The target is a VOC family protein from Pseudomonadota: MIHHFSIPARDPAAVAAVLAEMIGGRAFRFPGPLPGAAMAVSGDPHGTMIEVYPDSVAMARGEGDEPVSYIPVPTDDRCMPFHALLSVPLDCAAIEAVGNRAGWRTRLFGRAAPGLPPVFHVIEVWVENRILLEVVPADLIGVYETYMQFERMDALHLSL

The starting binder is a nanobody: QVQLQESGGGLVQPGGSLRLSCAASGYISKYASTNWVRQAPGEGREWVSGIFLPGGSKYYADSVKGRFTIARDNVKNTLYLLMDSLKSDDTAVYYCARNDLGAFLLDFFDYWGQGTQVTVSS

The predicted pose of the binder on its target:
């Protein structure tokens, strides 16, 4: 189970506020060592939340007994392969309204293997028009959950 | 209770046309996929075409692209399949099928009609 992950942002507080609205939660300052870090907390029984860090820093591994450190980096708008899928307590129209009010590209797309009909649908939410989050209404997540099973992956010949 | 009722099947010559209808009654999810599936004699079921209700995106199996057109009347809650340029291998029982969570794969369809026979005589 994934309990939290982080994403970079130019404006962590504003991003956390929008994500909190999407997940039906609340936005807080993050109490870690980075000034300006924020979090969108879901309020679920598992403590699910999204941390939002300034895009001016990166995480670096520690040496020996030292934990992760944060190093300054130049900001850029490079695309990255990172993304996550979230289920949320909003319907498609509400997700689109939240994303559009934030000025973020927000659009519904089917997901399919080549030559096959869509297995499920997601709303692509491009956080600050840079970071992809796939957002699915809770009413649609059951299709994803039924699809993402070992037997299905084996039938598609995807085992490594 | 959800019910799906197909109509419009019949006997037609090769190159002919038919229009199938599927009337739906009862609750329908705003996230539904609504679909046509066919089963030829002695064969497994084959997905033919479907619509995802949000946005109205339409999808077709390669075997029917360019010949079949799917449509939906949102007010009447009726799904259509316009079949043109029919071939003998289109002979099958045609089913209307639905998943209320937007799936398009056969094993996810929660509701099925009784089917309507289409026969394309050679």
């Amino acid at each position: 189970m994934i309990h939290h992950f982080s994403i970079p942002a130019r404006d962590p507080a504003a991003v956390a506020a929008v994500l909190a609205e999407m997940i039906g939660g609340r936005a807080f300052r993050f109490p870690g060592p980075l000034p300006g870090a924020a979090m969108a907390v879901s309020g679920d029984p598992h403590g699910t939340m999204i941390e939002v860090y300034p895009d001016s820093v990166a995480m670096a591994r520690g040496e020996g007994d030292e934990p992760v450190s944060y190093i300054p980096v130049p900001t850029d708008d490079r695309c990255m392969p990172f993304h996550a899928l979230l289920s949320v307590p909003l319907d498609c129209a509400a997700i689109e309204a939240v994303g559009n009010r934030a000025g973020w590209r927000t659009r519904l797309f089917g997901r399919a293997a080549p030559g096959l009909p869509p297995v499920f649908h997601v709303i692509e939410v491009w956080v600050e028009n840079r970071i992809l989050l796939e957002v699915v209404p809770a009413d649609l997540i059951g299709v994803y959950e039924t699809y993402m099973q070992f037997e299905r992956m084996d039938a598609l010949h995807l085992s490594l | 209770q959800v019910q799906l009722q197909e109509s419009g099947g019949g006997l037609v010559q090769p190159g002919g046309s038919l229009r199938l209808s599927c009337a739906a009654s009862g609750y329908i999810s705003k996230y539904a996929s609504t679909n046509w599936v066919r089963q030829a004699p002695g064969e497994g079921r084959e997905w033919v075409s479907g619509i995802f209700l949000p946005g109205g995106s339409k999808y077709y199996a390669d075997s029917v692209k360019g010949r079949f057109t799917i449509a939906r009347d949102n007010v009447k809650n009726t799904l259509y399949l316009l079949m043109d340029s029919l071939k003998s291998d289109d002979t099958a029982v045609y089913y209307c099928a639905r998943n209320d969570l937007g799936a398009f794969l056969l094993d996810f369809f929660d509701y099925w009609g009784q089917g309507t026979q289409v026969t394309v005589s050679s």

The site spans a target loop (Leu116 to Pro118), strand residues Leu108, Val119 and His121, and helical residues including Leu140, Val143 and Tyr147. Target Asp91 and Arg152 form salt bridges with binder Lys30 and Asp107, respectively. Numbering is sequential along each chain, and every mutation is in the binder. All structures and binding outcomes here are computed predictions, not measurements.

In CDR3, Ala103 rests against target Val143. How does changing alanine 103 to serine compare with the starting design?

Result: A predicted gain makes this variant the current lead. Serine keeps the contact and adds a hydrogen bond to the backbone of target Val119, probably the source of the benefit.

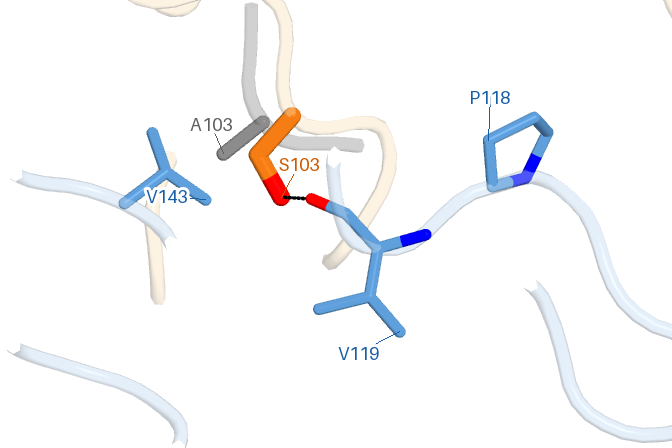
Alanine 103 (gray) to serine (orange), with target Pro118, Val119 and Val143 (blue). The close-ups each come from a single predicted structure, whose polar contacts are dashed; some don't hold up in repeat predictions, and the text doesn't count them.

CDR2's Tyr59 touches target Pro118, while CDR3's Phe108 meets target Val143, Thr146, Tyr147 and Arg152. What follows from mutating tyrosine 59 to tryptophan and phenylalanine 108 to proline?

Result: The predicted loss is large, and no reliable pose emerges. Tryptophan may crowd its site, or proline may distort CDR3.

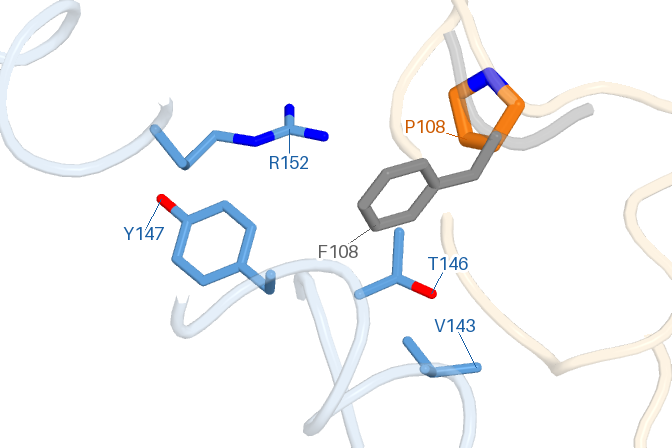
Phenylalanine 108 to proline, with target Val143, Thr146, Tyr147 and Arg152.

CDR2's Phe52 lies against target Leu108 and His121, and binder Tyr59 against target Pro118. How does phenylalanine 52 to leucine fare with tyrosine 59 to phenylalanine?

Result: The pair falls far below the current lead in silico and cannot be placed confidently. Either the missing ring at 52 or the missing hydroxyl at 59 could matter.

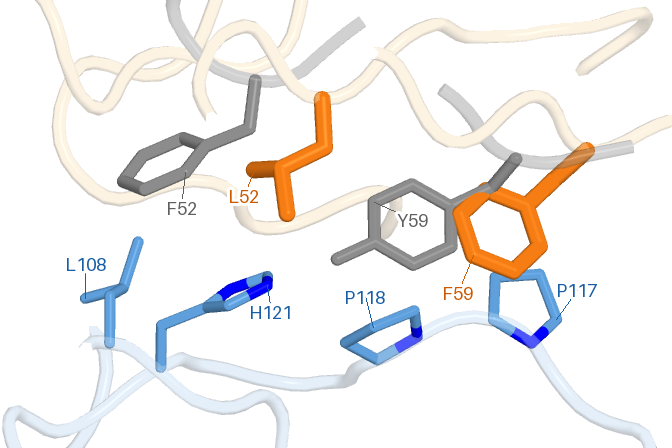
Phenylalanine 52 to leucine and tyrosine 59 to phenylalanine, with target Leu108, Pro118 and His121.

CDR1's Tyr31 contacts target Asp91, Cys92, Asp139 and Leu140. What if tyrosine 31 to phenylalanine accompanies phenylalanine 52 to tyrosine, beside target Leu108 and His121?

Result: This variant underperforms in silico. Its pose is uncertain, so contacts cannot show whether removing one hydroxyl or adding the other is responsible.

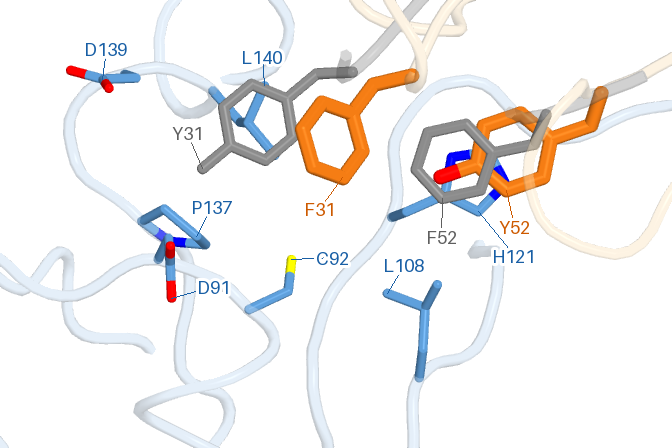
Tyrosine 31 to phenylalanine and phenylalanine 52 to tyrosine, with target Asp91, Leu108, His121 and Leu140.

CDR1's Ser33 has no consistent target contact, whereas CDR3's Phe104 touches target Pro117, Pro118 and His121. What do serine 33 to alanine and phenylalanine 104 to leucine do together?

Result: The variant outperforms the current lead in silico and replaces it. Ala33 still lacks a steady partner. Leu104 keeps both prolines and a backbone hydrogen bond to target Pro118 but leaves His121, which now bonds to the backbone of binder Gly102. Binder Phe108 gains target Val119, while binder Ser103 loses target Val143. The smaller leucine may let CDR3 settle differently, though neither mutation is tested alone.

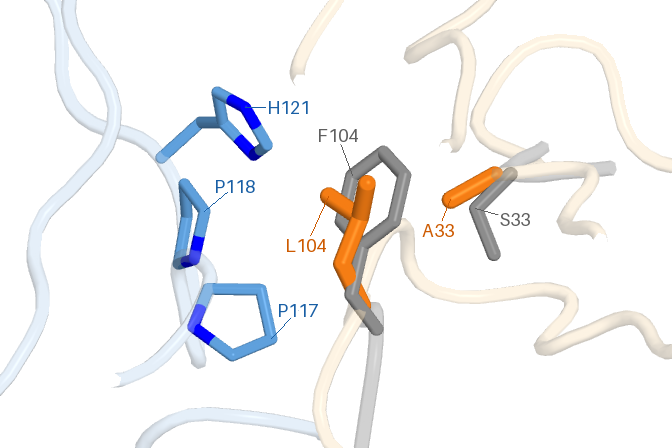
Serine 33 to alanine and phenylalanine 104 to leucine, with target Pro117, Pro118 and His121.

With the backbone of CDR3's Gly102 bonded to target His121, what is the effect of glycine 102 to threonine?

Result: A large predicted loss follows, without a dependable pose. A branched side chain may not fit here.

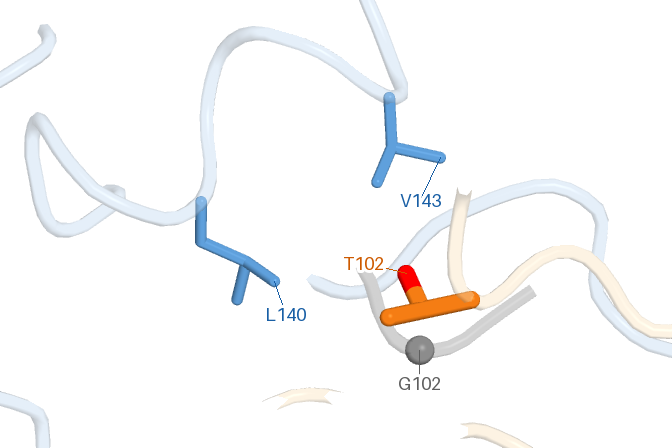
Glycine 102 to threonine, with target Leu140 and Val143.

Binder Phe108 now contacts target Val119, Val143, Thr146, Tyr147 and Arg152. How does phenylalanine 108 to tyrosine compare?

Result: The prediction is essentially unchanged, and the current lead stays. Tyrosine gains a hydrogen bond to target Arg152 but loses Val119, perhaps an even trade.

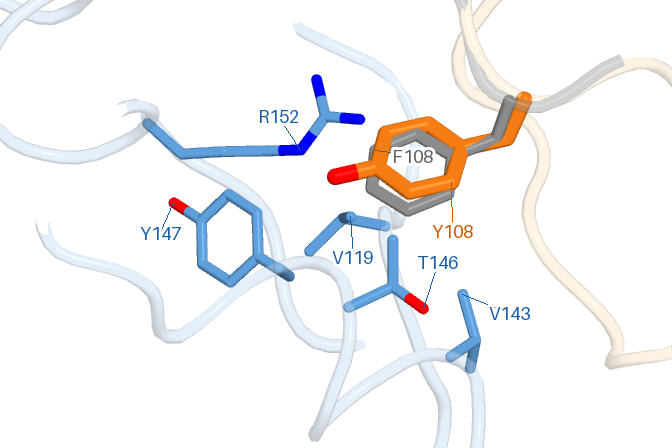
Phenylalanine 108 to tyrosine, with target Val119, Tyr147 and Arg152.

CDR2's Ser57 only grazes target Leu108. What comes of mutating serine 57 to leucine?

Result: There is a predicted gain, and this becomes the current lead. The two leucines pack together, probably burying more hydrophobic surface than the small, polar serine could.

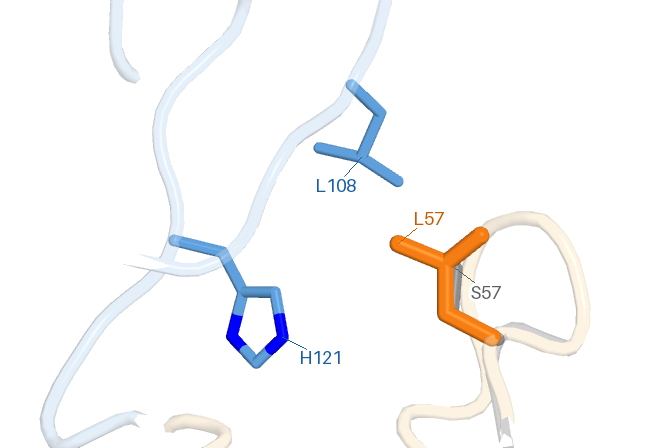
Serine 57 to leucine, with target Leu108 and His121.

CDR2's Pro54 brushes target Cys92 and Leu108, and binder Leu104 sits on target Pro117 and Pro118. What about proline 54 to tyrosine with leucine 104 to isoleucine?

Result: The variant underperforms heavily in silico. Ile104 preserves leucine's contacts, and Tyr54 touches target Cys92 and hydrogen-bonds to Glu96 and the Ala93 backbone. Among other shifts, binder Tyr31 loses target Pro137 and Asp139. The contacts offer no clear explanation, although either mutation could alter a loop's shape.

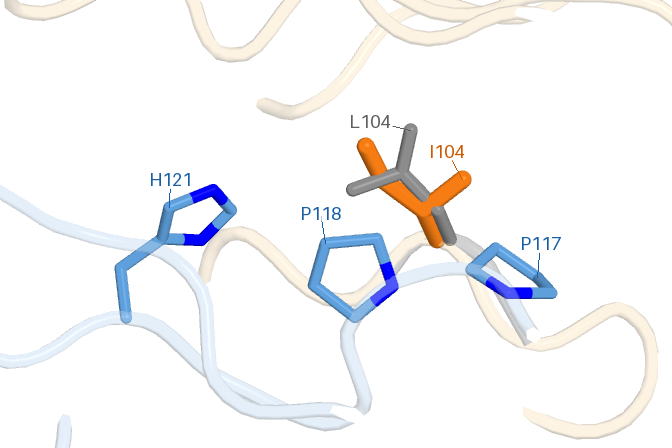
Leucine 104 to isoleucine, with target Pro117, Pro118 and His121.

Binder Phe52 covers target Leu108 and His121, while CDR3's Asn99 scarcely reaches target Val143. How do phenylalanine 52 to asparagine and asparagine 99 to alanine fare?

Result: Together they bring a large predicted loss. Asn52 retains only His121, and Ala99 has no stable target contact. Lost hydrophobic packing on target Leu108 is a plausible cause, but position 99 may contribute.

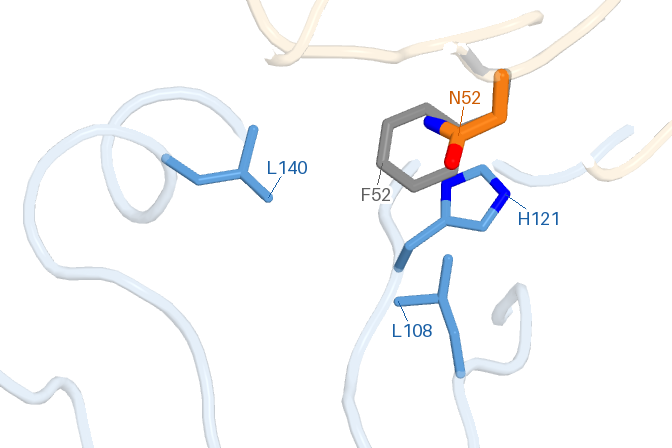
Phenylalanine 52 to asparagine, with target Leu108, His121 and Leu140.

Binder Leu57 leans on target Leu108. What happens on changing leucine 57 to tyrosine?

Result: It trails the current lead by a wide predicted margin. Tyrosine still meets Leu108, but binder Leu105 loses target Leu116. The larger ring may shift the binder, though these contacts hardly explain so large a drop.

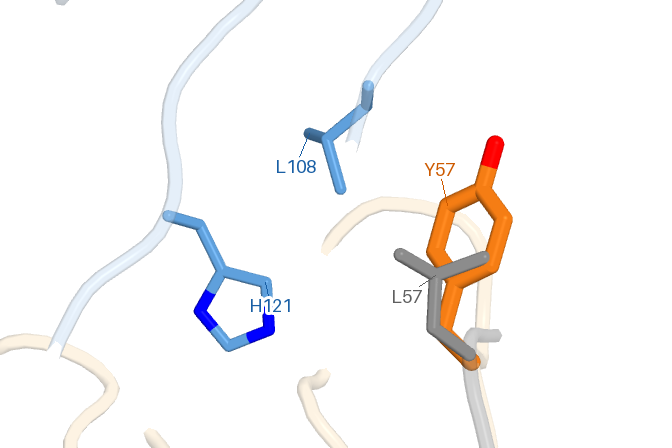
Leucine 57 to tyrosine, with target Leu108 and His121.

Binder Tyr59 now touches target Pro118 and His121 and hydrogen-bonds to the latter. How does tyrosine 59 to isoleucine perform?

Result: The predicted loss is large, with no trustworthy pose. Isoleucine has neither the ring nor the hydroxyl, which probably both help secure this patch.

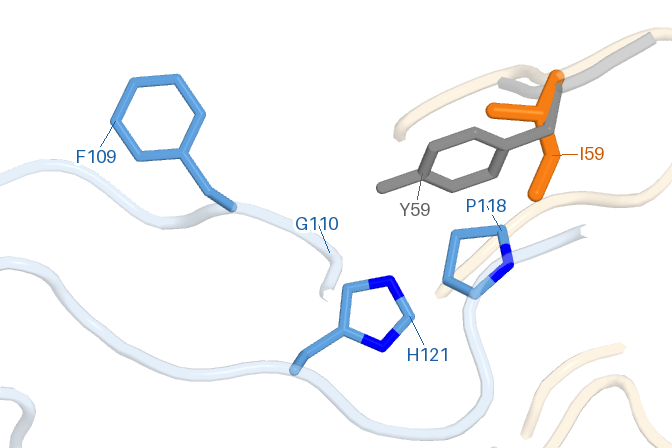
Tyrosine 59 to isoleucine, laid onto the earlier design's pose, with target Pro118 and His121.

CDR3's Leu101 lies along target Leu140, Gly142 and Val143. What does leucine 101 to glycine do?

Result: The variant roughly ties in silico and is not carried forward. Glycine only skims Leu140 and Val143, but binder Ser103 regains target Val143, which may compensate.

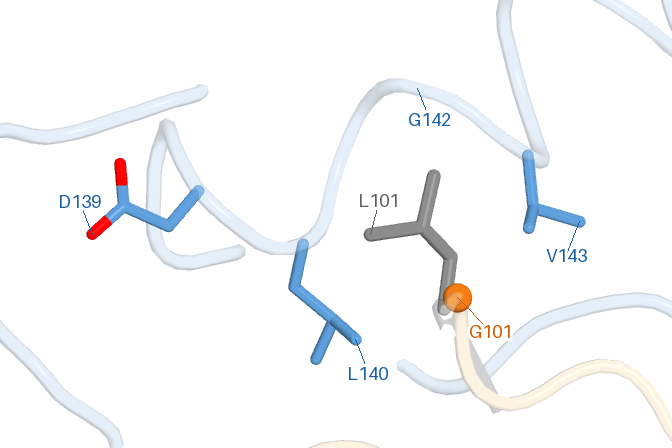
Leucine 101 to glycine, with target Leu140, Gly142 and Val143.

Given that binder Tyr59 engages target Pro118 and His121, what follows from tyrosine 59 to serine?

Result: It underperforms the current lead in silico. Serine keeps only a faint contact with Pro118 and is probably too short to bring its hydroxyl to His121.

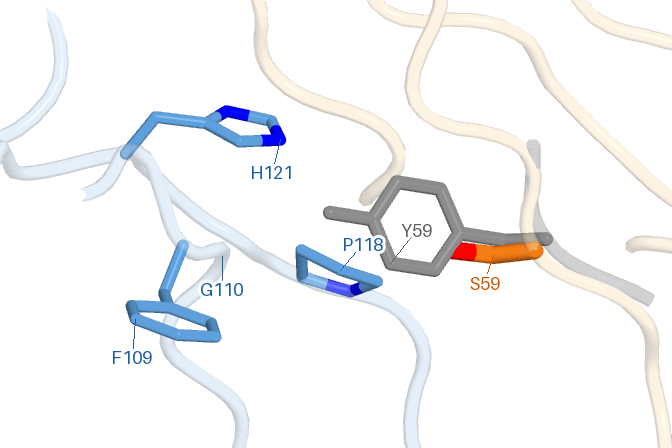
Tyrosine 59 to serine, with target Pro118 and His121.

Binder Gly102 holds target His121 through its backbone. How does glycine 102 to alanine compare?

Result: A large predicted loss ensues. The hydrogen bond disappears, and alanine just brushes target His121 and Leu140, while binder Leu105 trades target Leu116 for Tyr147. Even a methyl group seems enough to displace the loop.

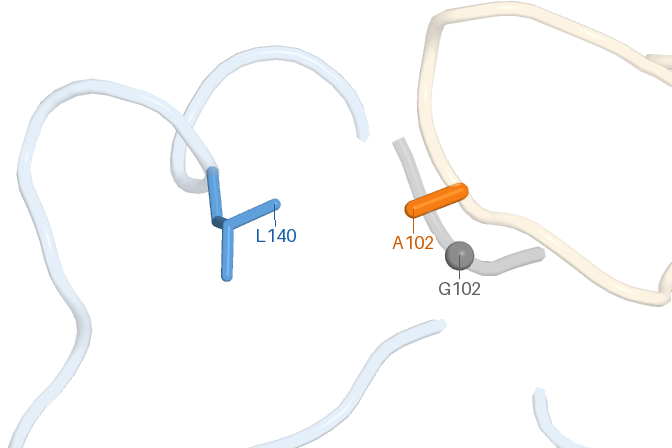
Glycine 102 to alanine, with target Leu140.

Starting from the same bond to target His121, what is the effect of glycine 102 to proline?

Result: The variant sharply underperforms in silico. Proline meets target Leu140, but the bond is gone, and binder Leu101 and Phe108 both lose some packing. Its ring removes the backbone NH and restricts rotation, likely reshaping CDR3.

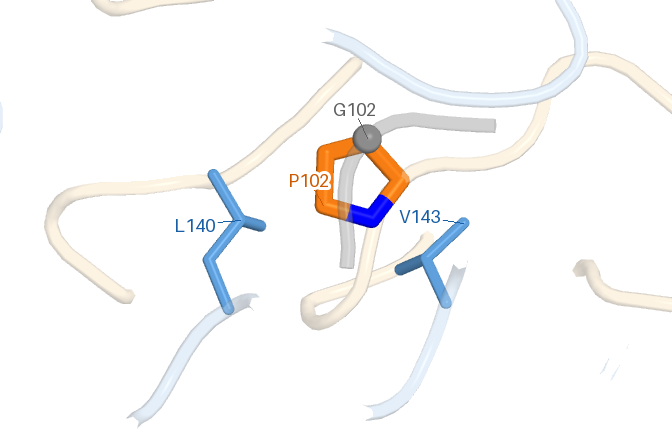
Glycine 102 to proline, with target Leu140 and Val143.

What if the residue bonded to target His121 takes an amide side chain, through glycine 102 to asparagine?

Result: The predicted loss is large, and the pose is unresolved. Since polar and nonpolar replacements fare alike, this position probably depends on glycine's small size or backbone freedom.

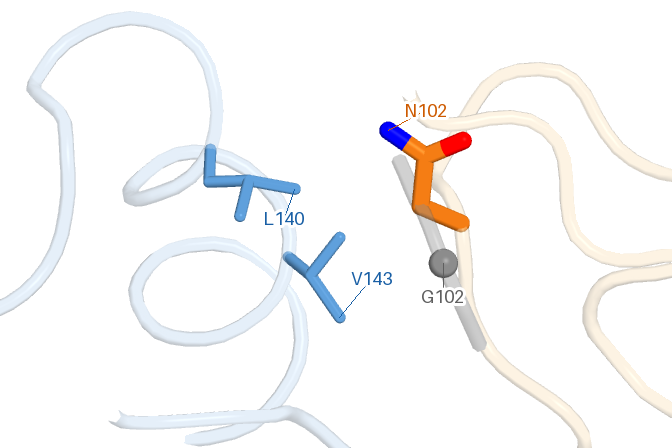
Glycine 102 to asparagine, with target Leu140 and Val143.

The best design overall carries serine 33 to alanine, serine 57 to leucine, alanine 103 to serine and phenylalanine 104 to leucine. It far outperforms the start in silico and has a confidently modelled interface.

Its sequence is: QVQLQESGGGLVQPGGSLRLSCAASGYISKYAATNWVRQAPGEGREWVSGIFLPGGLKYYADSVKGRFTIARDNVKNTLYLLMDSLKSDDTAVYYCARNDLGSLLLDFFDYWGQGTQVTVSS

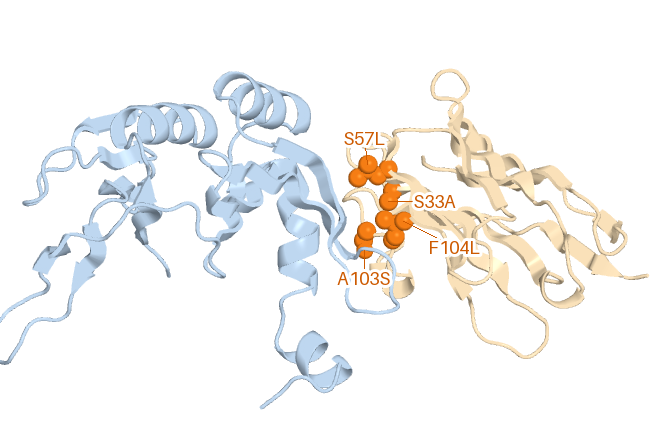
The final complex, with the target pale blue, the binder pale orange and the side chains that differ from the start as orange spheres.

Against this target, the predictions favor a CDR3 that forms hydrogen bonds involving backbone atoms: glycine at 102 to target His121, serine at 103 to target Val119, and residue 104 to target Pro118. Leucine at 104 is supported only alongside alanine at 33. In CDR2, they favor phenylalanine at 52 and leucine at 57 around target Leu108, and tyrosine at 59 against target Pro118 and His121, though the evidence at 52 comes from paired mutations.

Binder position 108 accepts phenylalanine or tyrosine, and 101 tolerates losing its side chain. Binder Tyr31, Trp47, Leu105 and the salt bridges complete the modelled interface but are not tested individually. The predictions argue against a side chain at 102, tyrosine at 57, and small or aliphatic replacements at 59.